# Designing a minibinder against a putative bacterial monooxygenase

The target is a putative monooxygenase from bacteria.

Target sequence: MKTILQIDFPFSGPFGEEMAQAMARLAQSIAEEPGLLWKIWTENADTNEAGGIYLFEDETRARRYLEKHSARLESAGVTGIRSKVFAVNGPLTALDHGPV

Starting binder sequence: QKFKFFLDFSEFKSKEEFLEFMEALYEYADLLREEGGDEEDAEEIEDYALFYMIEYFKYLKKQ

Structure prediction before any mutation:
Amino acid sequence: MKTILQIDFPFSGPFGEEMAQAMARLAQSIAEEPGLLWKIWTENADTNEAGGIYLFEDETRARRYLEKHSARLESAGVTGIRSKVFAVNGPLTALDHGPV
Amino acid sequence: QKFKFFLDFSEFKSKEEFLEFMEALYEYADLLREEGGDEEDAEEIEDYALFYMIEYFKYLKKQ
């Protein structure tokens, strides 16, 4: 079952174009993640938060990535990481034209 | 904190120079993968690069 992973964490920057400059190689690497269908990079400069919303082929792939990526972020000094894993409701998502 | 001791951000003349240095690190990780799939070492270098990226932009805000 296709699975959504939501991650967010406190983050003091960079944001916007600087975020894109800083993270382009990481984004390219993430594009190659096994079982990942897409990622939306999220940020909020007003609340000092960053994160991502990911669609995975299944829960196993999502949770494997979550463990790996959380460890990577923690090694980079990120703290306060929050995450949630959800199954996609296919019929309702289709009615709303969700990209699943 | 150990990554901060290996890289003096004040030695870069500009953000562009820093980003060029970071690109060289990523290229080195790419090379390690090409030389027989040294994936663990390549990933370690990419993790360092992520740490440096975050810390450099923090450093810039304090200037």
């Amino acid at each position: 079952m296709k699975t959504i992973l939501q991650i967010d964490f406190p983050f003091s920057g960079p944001f916007g174009e600087e975020m894109a400059q800083a993270m382009a190689r990481l984004a390219q690497s993430i594009a190659e993640e096994p079982g990942l269908l897409w990622k939306i990079w999220t940020e909020n400069a007003d609340t000092n938060e960053a994160g991502g919303i990911y669609l995975f082929e299944d829960e196993t792939r999502a949770r494997r990535y979550l463990e790996k990526h959380s460890a990577r972020l923690e090694s980079a000094g990120v703290t306060g990481i929050r995450s949630k894993v959800f199954a996609v409701n296919g019929p309702l998502t289709a009615l709303d034209h969700g990209p699943v | 904190q150990k990554f901060k001791f290996f890289l003096d951000f004040s030695e870069f003349k500009s953000k562009e120079e820093f980003l060029e240095f970071m690109e060289a690190l990523y290229e080195y990780a790419d090379l390690l993968r090409e030389e027989g799939g040294d994936e663990e070492d390549a990933e370690e270098i990419e993790d360092y690069a992520l740490f440096y990226m975050i810390e450099y932009f923090k450093y810039l805000k304090k200037q």

Every structure and every effect on binding described here is a computational prediction, not a measurement.

## The hydrophobic face and the acidic face

Step 1. On the binder's second helix, M53 rests against target A22, I54 meets target F11 and M23, and K61 hydrogen-bonds to the backbone of target S12. What does M53V/I54L/K61N do?

Result: Predicted binding is weaker, so the starting design stays. V53 and L54 keep their partners, and L54 adds target A76, but N61 only grazes target S12. The lost hydrogen bond may be responsible, as may the altered hydrophobic shapes.

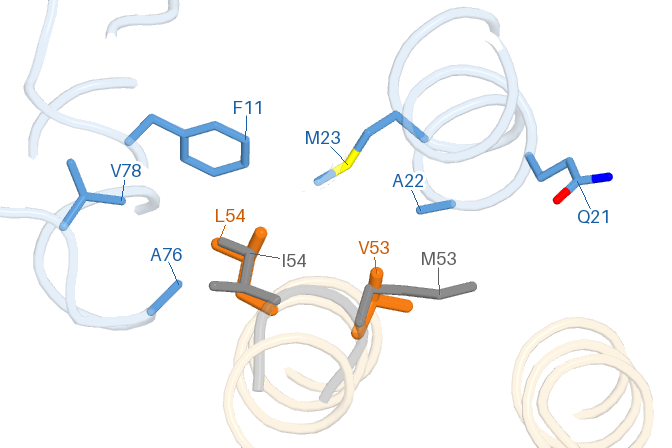
I54L and M53V near target F11, A22, M23 and A76, with old side chains gray, new ones orange and target residues blue. Each close-up shows one of several predicted models, with close polar atoms joined by dashes; the text counts only contacts that most of the models share.

Step 2. On the binder's first helix, D30 forms a salt bridge with target R25, while E27 just brushes that arginine. How does E27A/D30E fare?

Result: It underperforms in silico and is dropped. Neither new residue holds a contact with the target. Glutamate has the same charge as aspartate but is a carbon longer, so the bridge from position 30 probably depends on geometry as well as charge.

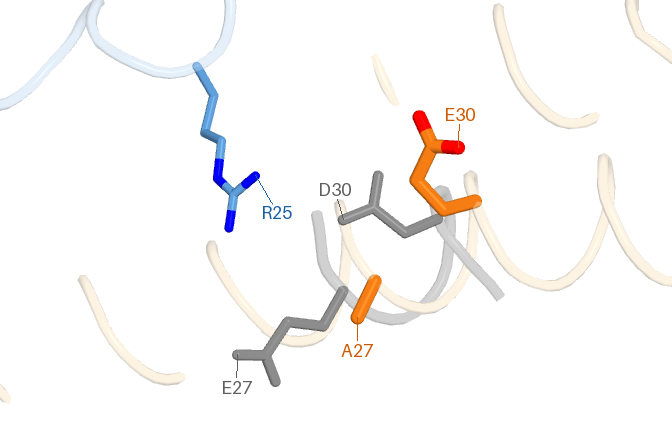
D30E and E27A beside target R25.

Step 3. Binder K4 in the N-terminal loop, G36 in the first helix and Y48 in the second have no lasting target contact, while M53 lies against target A22. What follows from K4F/G36I/Y48F/M53I?

Result: Predicted binding is stronger, making this the best design so far. I53 touches both A22 and M23 of the target, while binder L19 settles against target A22 and binder K61 against target S12. Branched isoleucine may suit this nonpolar patch, though the other substitutions could contribute indirectly.

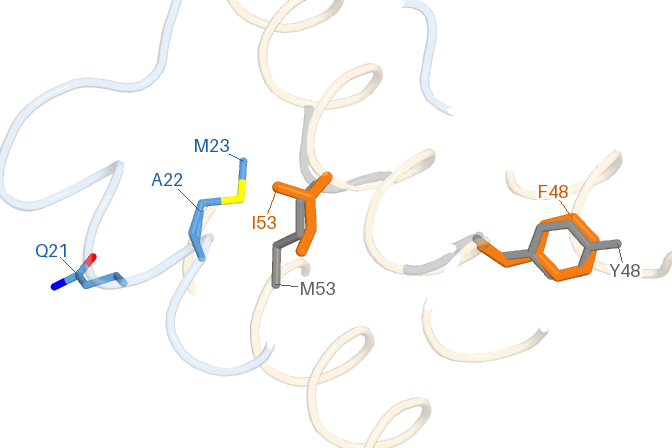
M53I and Y48F, with target Q21, A22 and M23.

Step 4. In the binder's first helix, K15 forms a salt bridge with target E18, and E23 with target R25. In the second, I54 contacts target F11. What happens with K15T/E23N/I54V?

Result: The variant underperforms in silico and is set aside. T15 scarcely reaches target E18, N23 hydrogen-bonds to target R25, and V54 meets target A76. Binder E27 now bridges to target R25, and binder L19 touches target Q21. With charges and packing shifting together, no single cause can be identified.

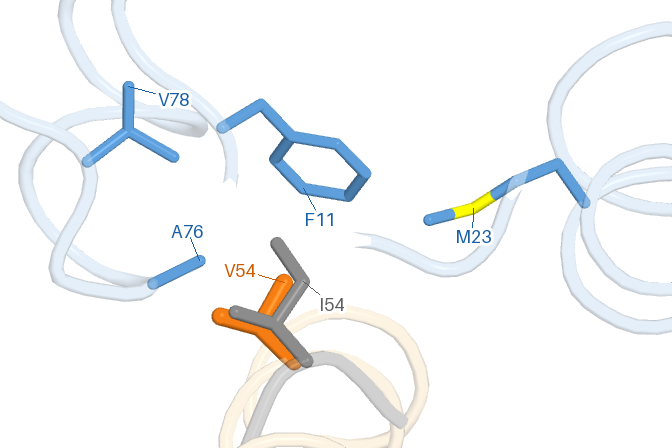
I54V among target F11, M23, A76 and V78.

Step 5. Suppose the same shortening of binder I54, next to target F11, is paired with a change at binder E27, at the fringe of target R25. How does E27D/I54V compare?

Result: Predicted binding is about the same, and the step 3 design stays. D27 forms a salt bridge with target R25, which also gains packing from binder E23 and a backbone hydrogen bond with binder Y26. V54 exchanges target F11 for A76. The effects may be small, or they may cancel.

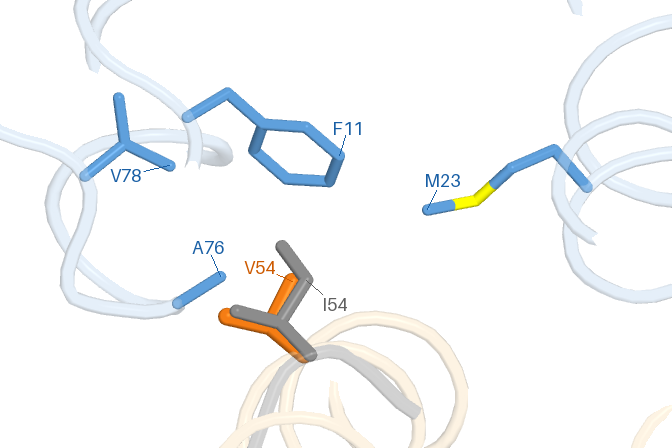
I54V with target F11, M23, A76 and V78 around it.

## Binder position 50 and its neighbors

Step 6. Binder L50, on the second helix, nestles among target M23, L26, R72 and A76. Binder F51 touches target A76, binder F57 covers target P14 and A22, and binder E23 pairs with target R25. What does E23L/L50K/F51H/F57E bring?

Result: Predicted binding is far weaker, and the variant is discarded. The binder cannot be placed reliably, so no new contacts can be read. Putting charged or polar groups on a hydrophobic face while removing a salt bridge probably disrupts the whole interface.

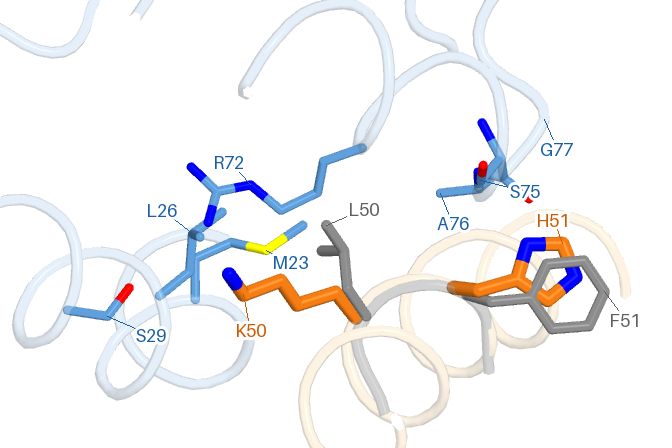
L50K and F51H laid onto the earlier design's pose, near target M23, L26, R72 and A76.

Step 7. Binder L50 and F51 both lie against target A76, which E55, a turn along the same helix, only skims. What about L50P/F51L/E55Q?

Result: This combination underperforms in silico and is not kept. P50 retains only target L26, although L51 meets target R72 and A76, Q55 rests on target A76, and binder D47 bridges to target R72. Proline is a plausible cause, since it covers less surface and tends to distort helices.

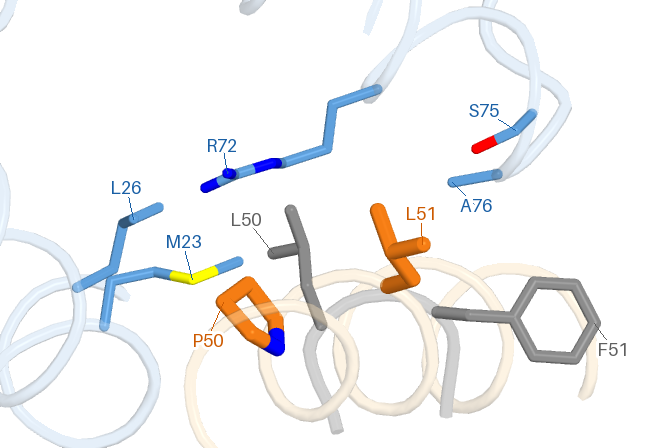
L50P and F51L facing target M23, L26, R72 and A76.

Step 8. Binder L50 and I53 share target M23, while I53 and F57 share target A22. How does redistributing their bulk through L50F/I53G/F57W turn out?

Result: It underperforms by a wide margin in silico and is dropped. No trustworthy arrangement of the complex emerges. The larger rings may crowd the interface, and glycine both removes a side chain and tends to loosen a helix, but these effects cannot be separated.

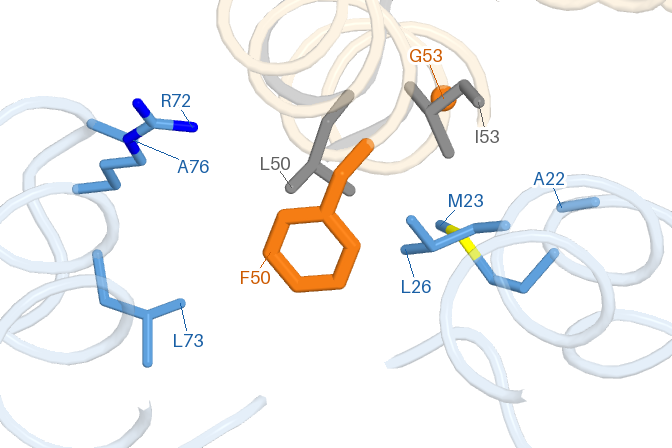
L50F and I53G with target A22, M23, L26, R72 and A76.

## Polar contacts around target R25, S75 and A76

Step 9. Binder E27 and E55 make only glancing contact with target R25 and A76, respectively, and Y59 on the second helix has no regular partner. What is the effect of E27D/E55Q/Y59W?

Result: The variant outperforms in silico and becomes the best design so far. D27 bridges to target R25, with binder E23 and Y26 adding contacts as in step 5. Q55 hydrogen-bonds to the backbone of target A76, a residue now touched by binder I54 in place of L50. W59 stays off the target. Unlike glutamate, glutamine can donate a hydrogen bond, which may explain part of the gain.

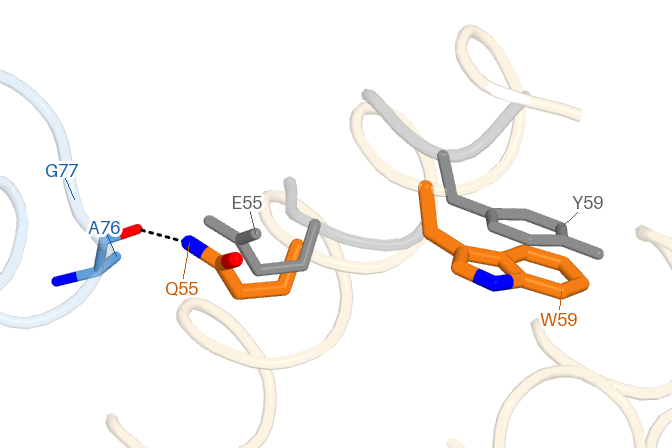
E55Q and Y59W, with target A76 and G77.

Step 10. Binder K2 in the loop, M22 in the first helix and Y52 in the second all lack a persistent target contact. What comes of K2R/M22A/Y52Q?

Result: Predicted binding is stronger, and all three substitutions are carried forward. R2 lightly brushes target S75, binder A22 and Q52 remain out of contact, and binder I53 loses target A22. These contacts do not explain the improvement.

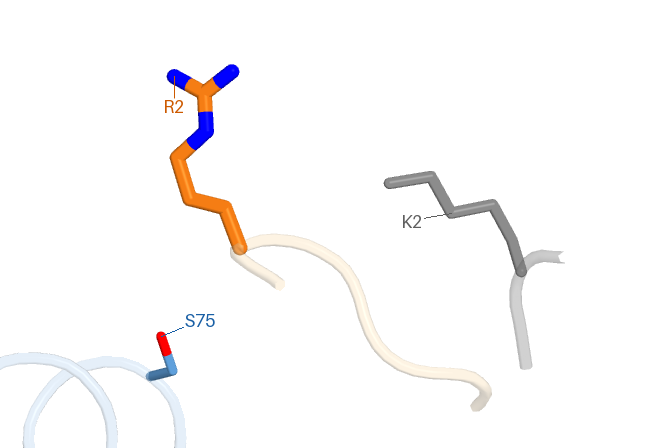
K2R near target S75, with the old binder laid onto the new pose.

Step 11. Binder K15 and E23 lie against target E18 and R25, respectively, each making a salt bridge. What does K15T/E23N do without the I54V of step 4?

Result: Predicted binding is essentially unchanged, so the step 10 design stays. T15 hardly meets target E18, while N23 hydrogen-bonds with target R25, including through backbone. The bridge from position 15 appears dispensable here, and hydrogen bonding may stand in for charge at position 23.

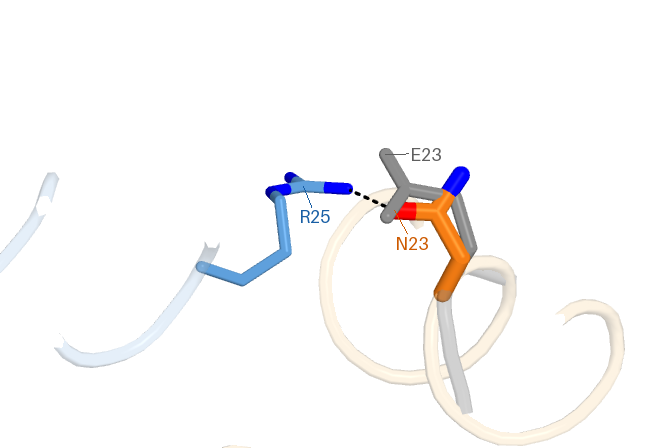
E23N next to target R25.

Step 12. In the binder's first helix, Y26 leans against target R25 and D27 pairs with its charge. How does Y26M/D27Y perform?

Result: Predicted binding is much weaker, and the pair is rejected. M26 touches target R25 and L26, but Y27 finds no stable partner. New contacts from binder E43, E46 and D47 to target K68, S29 and R72, respectively, do not compensate. The arginine probably favors an aromatic ring at 26, an acid at 27, or both.

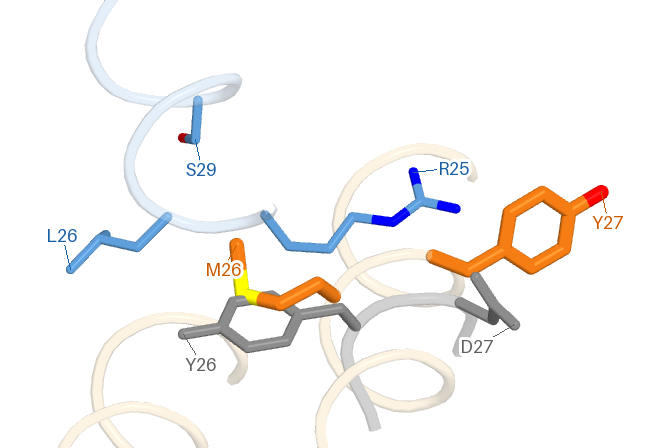
Y26M and D27Y beside target R25, L26 and S29.

## The patch between target M23 and A76, and its rim

Step 13. Binder D27 bridges to target R25, and binder I54 now rests on target A76. What does D27Y/I54M change?

Result: It underperforms heavily in silico and is not adopted. Y27 only grazes target R25, while M54 extends to target M23, A76 and V78. Sharing D27Y with step 12 points to the lost salt bridge, though the longer methionine may also carry a cost.

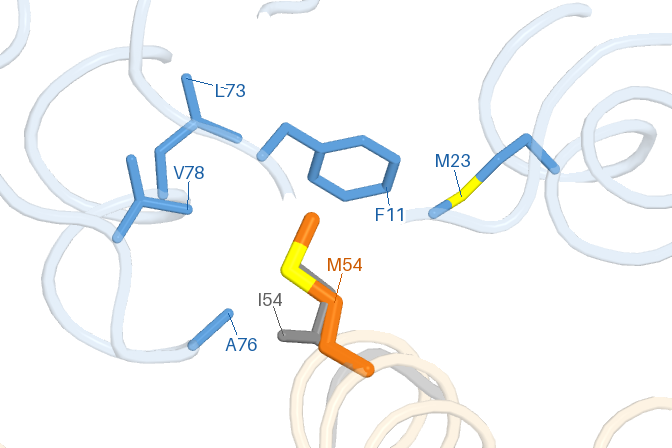
I54M among target F11, M23, L73, A76 and V78.

Step 14. Binder L50 contacts target M23, L26 and R72, whereas Q1, at the tip of the loop, has no settled partner. How does Q1H/L50W compare?

Result: Predicted binding is far weaker, so neither substitution is kept. H1 remains free, and W50 adds target L73 and A76. Binder D47, F51 and I54 gain contacts with target R72, S75 and M23, respectively, while binder K15 loses its packing against target E18. Tryptophan may be too large to sit comfortably here, since touching more residues need not mean fitting them better.

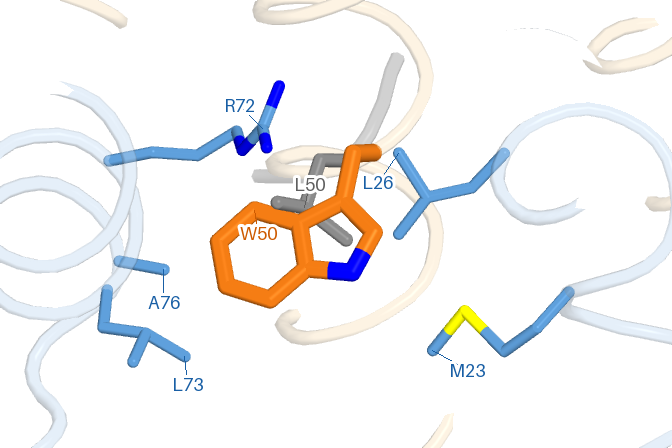
L50W surrounded by target M23, L26, R72, L73 and A76.

Step 15. Binder E23 forms a salt bridge with target R25, and binder F51 lies on target A76. What happens with E23N/F51Y?

Result: The variant performs about equally in silico, leaving the step 10 design in place. N23 again hydrogen-bonds with target R25, Y51 keeps target A76, and binder I53 regains target A22. Tyrosine preserves the ring, and there seems to be room for its hydroxyl.

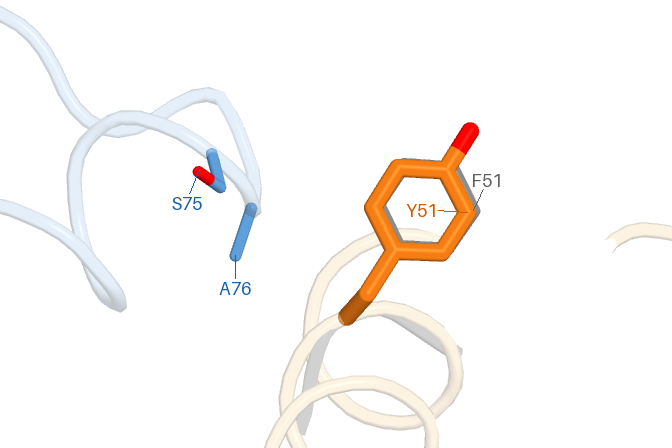
F51Y beside target S75 and A76.

Step 16. On the binder's second helix, E44 makes no sustained target contact and I54 touches target A76. Where does E44Y/I54V lead?

Result: It outperforms in silico and is the new best design so far. V54 keeps target A76, and Y44 has no regular partner. Binder Q1 now lies against target E74 and S75 and hydrogen-bonds to the E74 backbone. That loop contact may help, but valine cannot take the credit alone, as the earlier combinations containing I54V bring no gain.

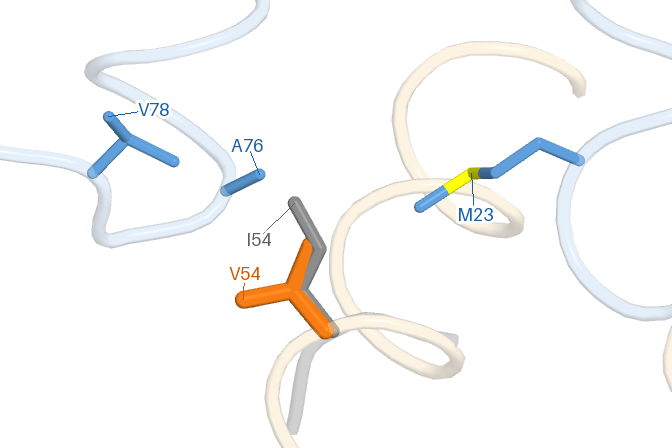
I54V near target M23, A76 and V78.

Step 17. Binder R2 now has a backbone hydrogen bond with target S75, and binder V54 sits against target A76. What does R2Y/V54W do?

Result: Predicted binding is much weaker, and the variant is dropped. W54 reaches target F9, F11, M23, A76 and V78. Y2 only skims target S75, which binder F4 now touches. Binder Q1 loses target E74, and binder I53 loses target M23. The bulky ring may wedge its neighbors away, though the loop substitution could also matter.

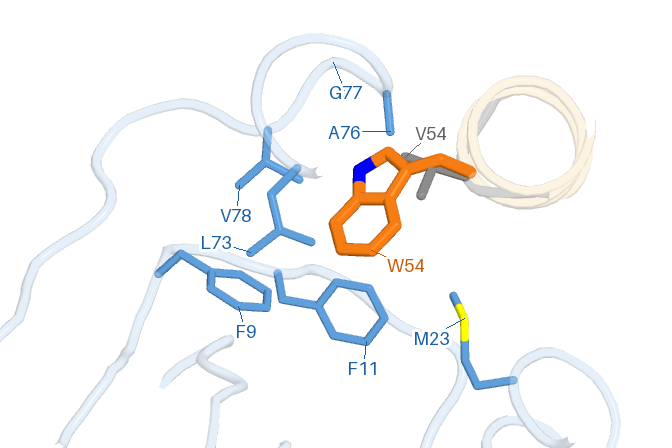
V54W among target F9, F11, M23, A76 and V78.

Step 18. Binder K15 and E23 still form salt bridges with target E18 and R25. How does K15T/E23N fare in a design carrying Y44 and V54?

Result: Predicted binding holds about level, and the step 16 design stays. T15 is nearly clear of target E18, and N23 hydrogen-bonds with target R25. All the substitutions of step 4 are now present, so their earlier cost seems to depend on the surrounding sequence.

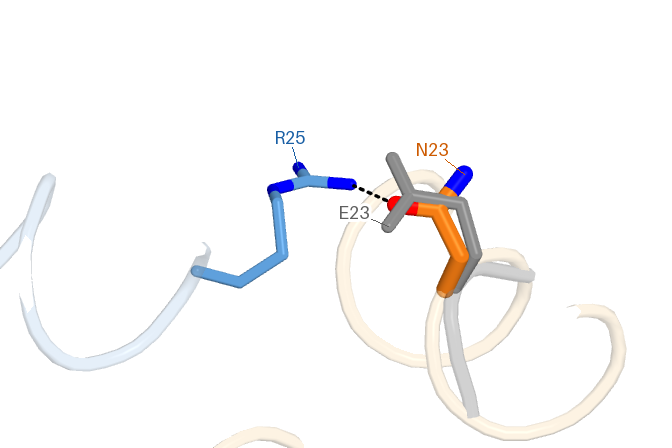
E23N alongside target R25.

Step 19. Along the binder's second helix, I53 touches target M23, V54 touches target A76, and K58 hydrogen-bonds to the backbone of target G77. What follows from I53F/V54Y/K58T?

Result: The variant underperforms greatly in silico and is discarded. F53 meets target A22 and M23, and Y54 spreads over target F11, A76, G77 and V78. T58 loses contact, and binder Q1 releases target E74 and S75. Crowding by the rings, the missing hydrogen bonds, or both are likely causes.

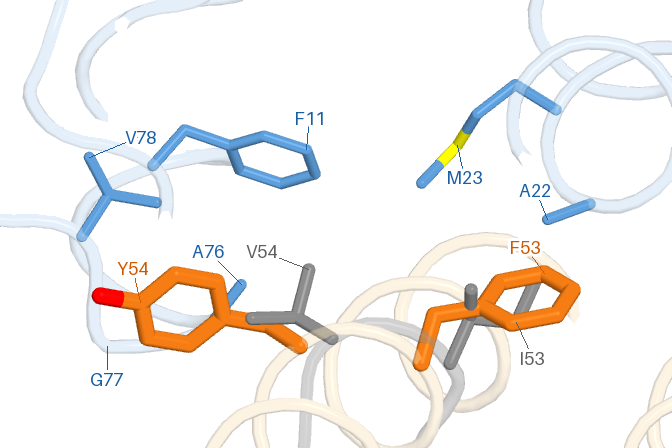
V54Y and I53F with target F11, A22, M23, A76, G77 and V78.

## What this target wants from a binder

The best design overall comes from step 16, and its predicted binding is far stronger than the starting design's, with a confidently modelled interface. It carries K2R/K4F/M22A/E27D/G36I/E44Y/Y48F/Y52Q/M53I/I54V/E55Q/Y59W.

Final binder sequence: QRFFFFLDFSEFKSKEEFLEFAEALYDYADLLREEIGDEEDAEYIEDFALFQIVQYFKWLKKQ

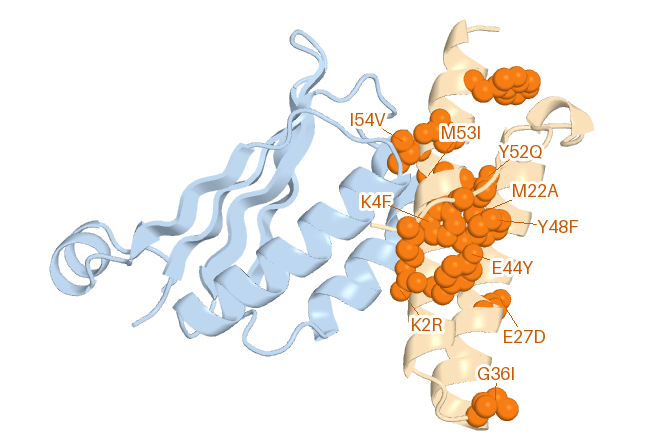
The final complex, with the target pale blue, the binder pale orange and side chains that differ from the start as orange spheres.

The predictions favor a hydrophobic second helix with moderately sized aliphatic side chains at its center. Binder L50 sits among target M23, L26, R72 and A76, binder I53 meets target M23, and valine or isoleucine at 54 meets target A76. Aromatic rings flank them, with phenylalanine or tyrosine at 51 against target A76, and F57 over target P14, E18 and A22.

On the first helix, they favor surrounding target R25 with binder Y26, aspartates at 27 and 30, and either glutamate or asparagine at 23. The salt bridge from binder K15 to target E18 appears optional in the later designs. Around the rim, the favored design uses long polar side chains, with binder Q1, Q55, K58 and K61 hydrogen-bonding to the backbone of target E74, A76, G77 and S12, respectively.

Because the substitutions come in groups, the things to avoid are inferences. The predictions disfavor charge on the hydrophobic face, proline or glycine within that helix, and loss of the aspartates beside target R25. They also disfavor aromatic rings at binder positions 50, 53 and 54, even where those rings touch more of the target.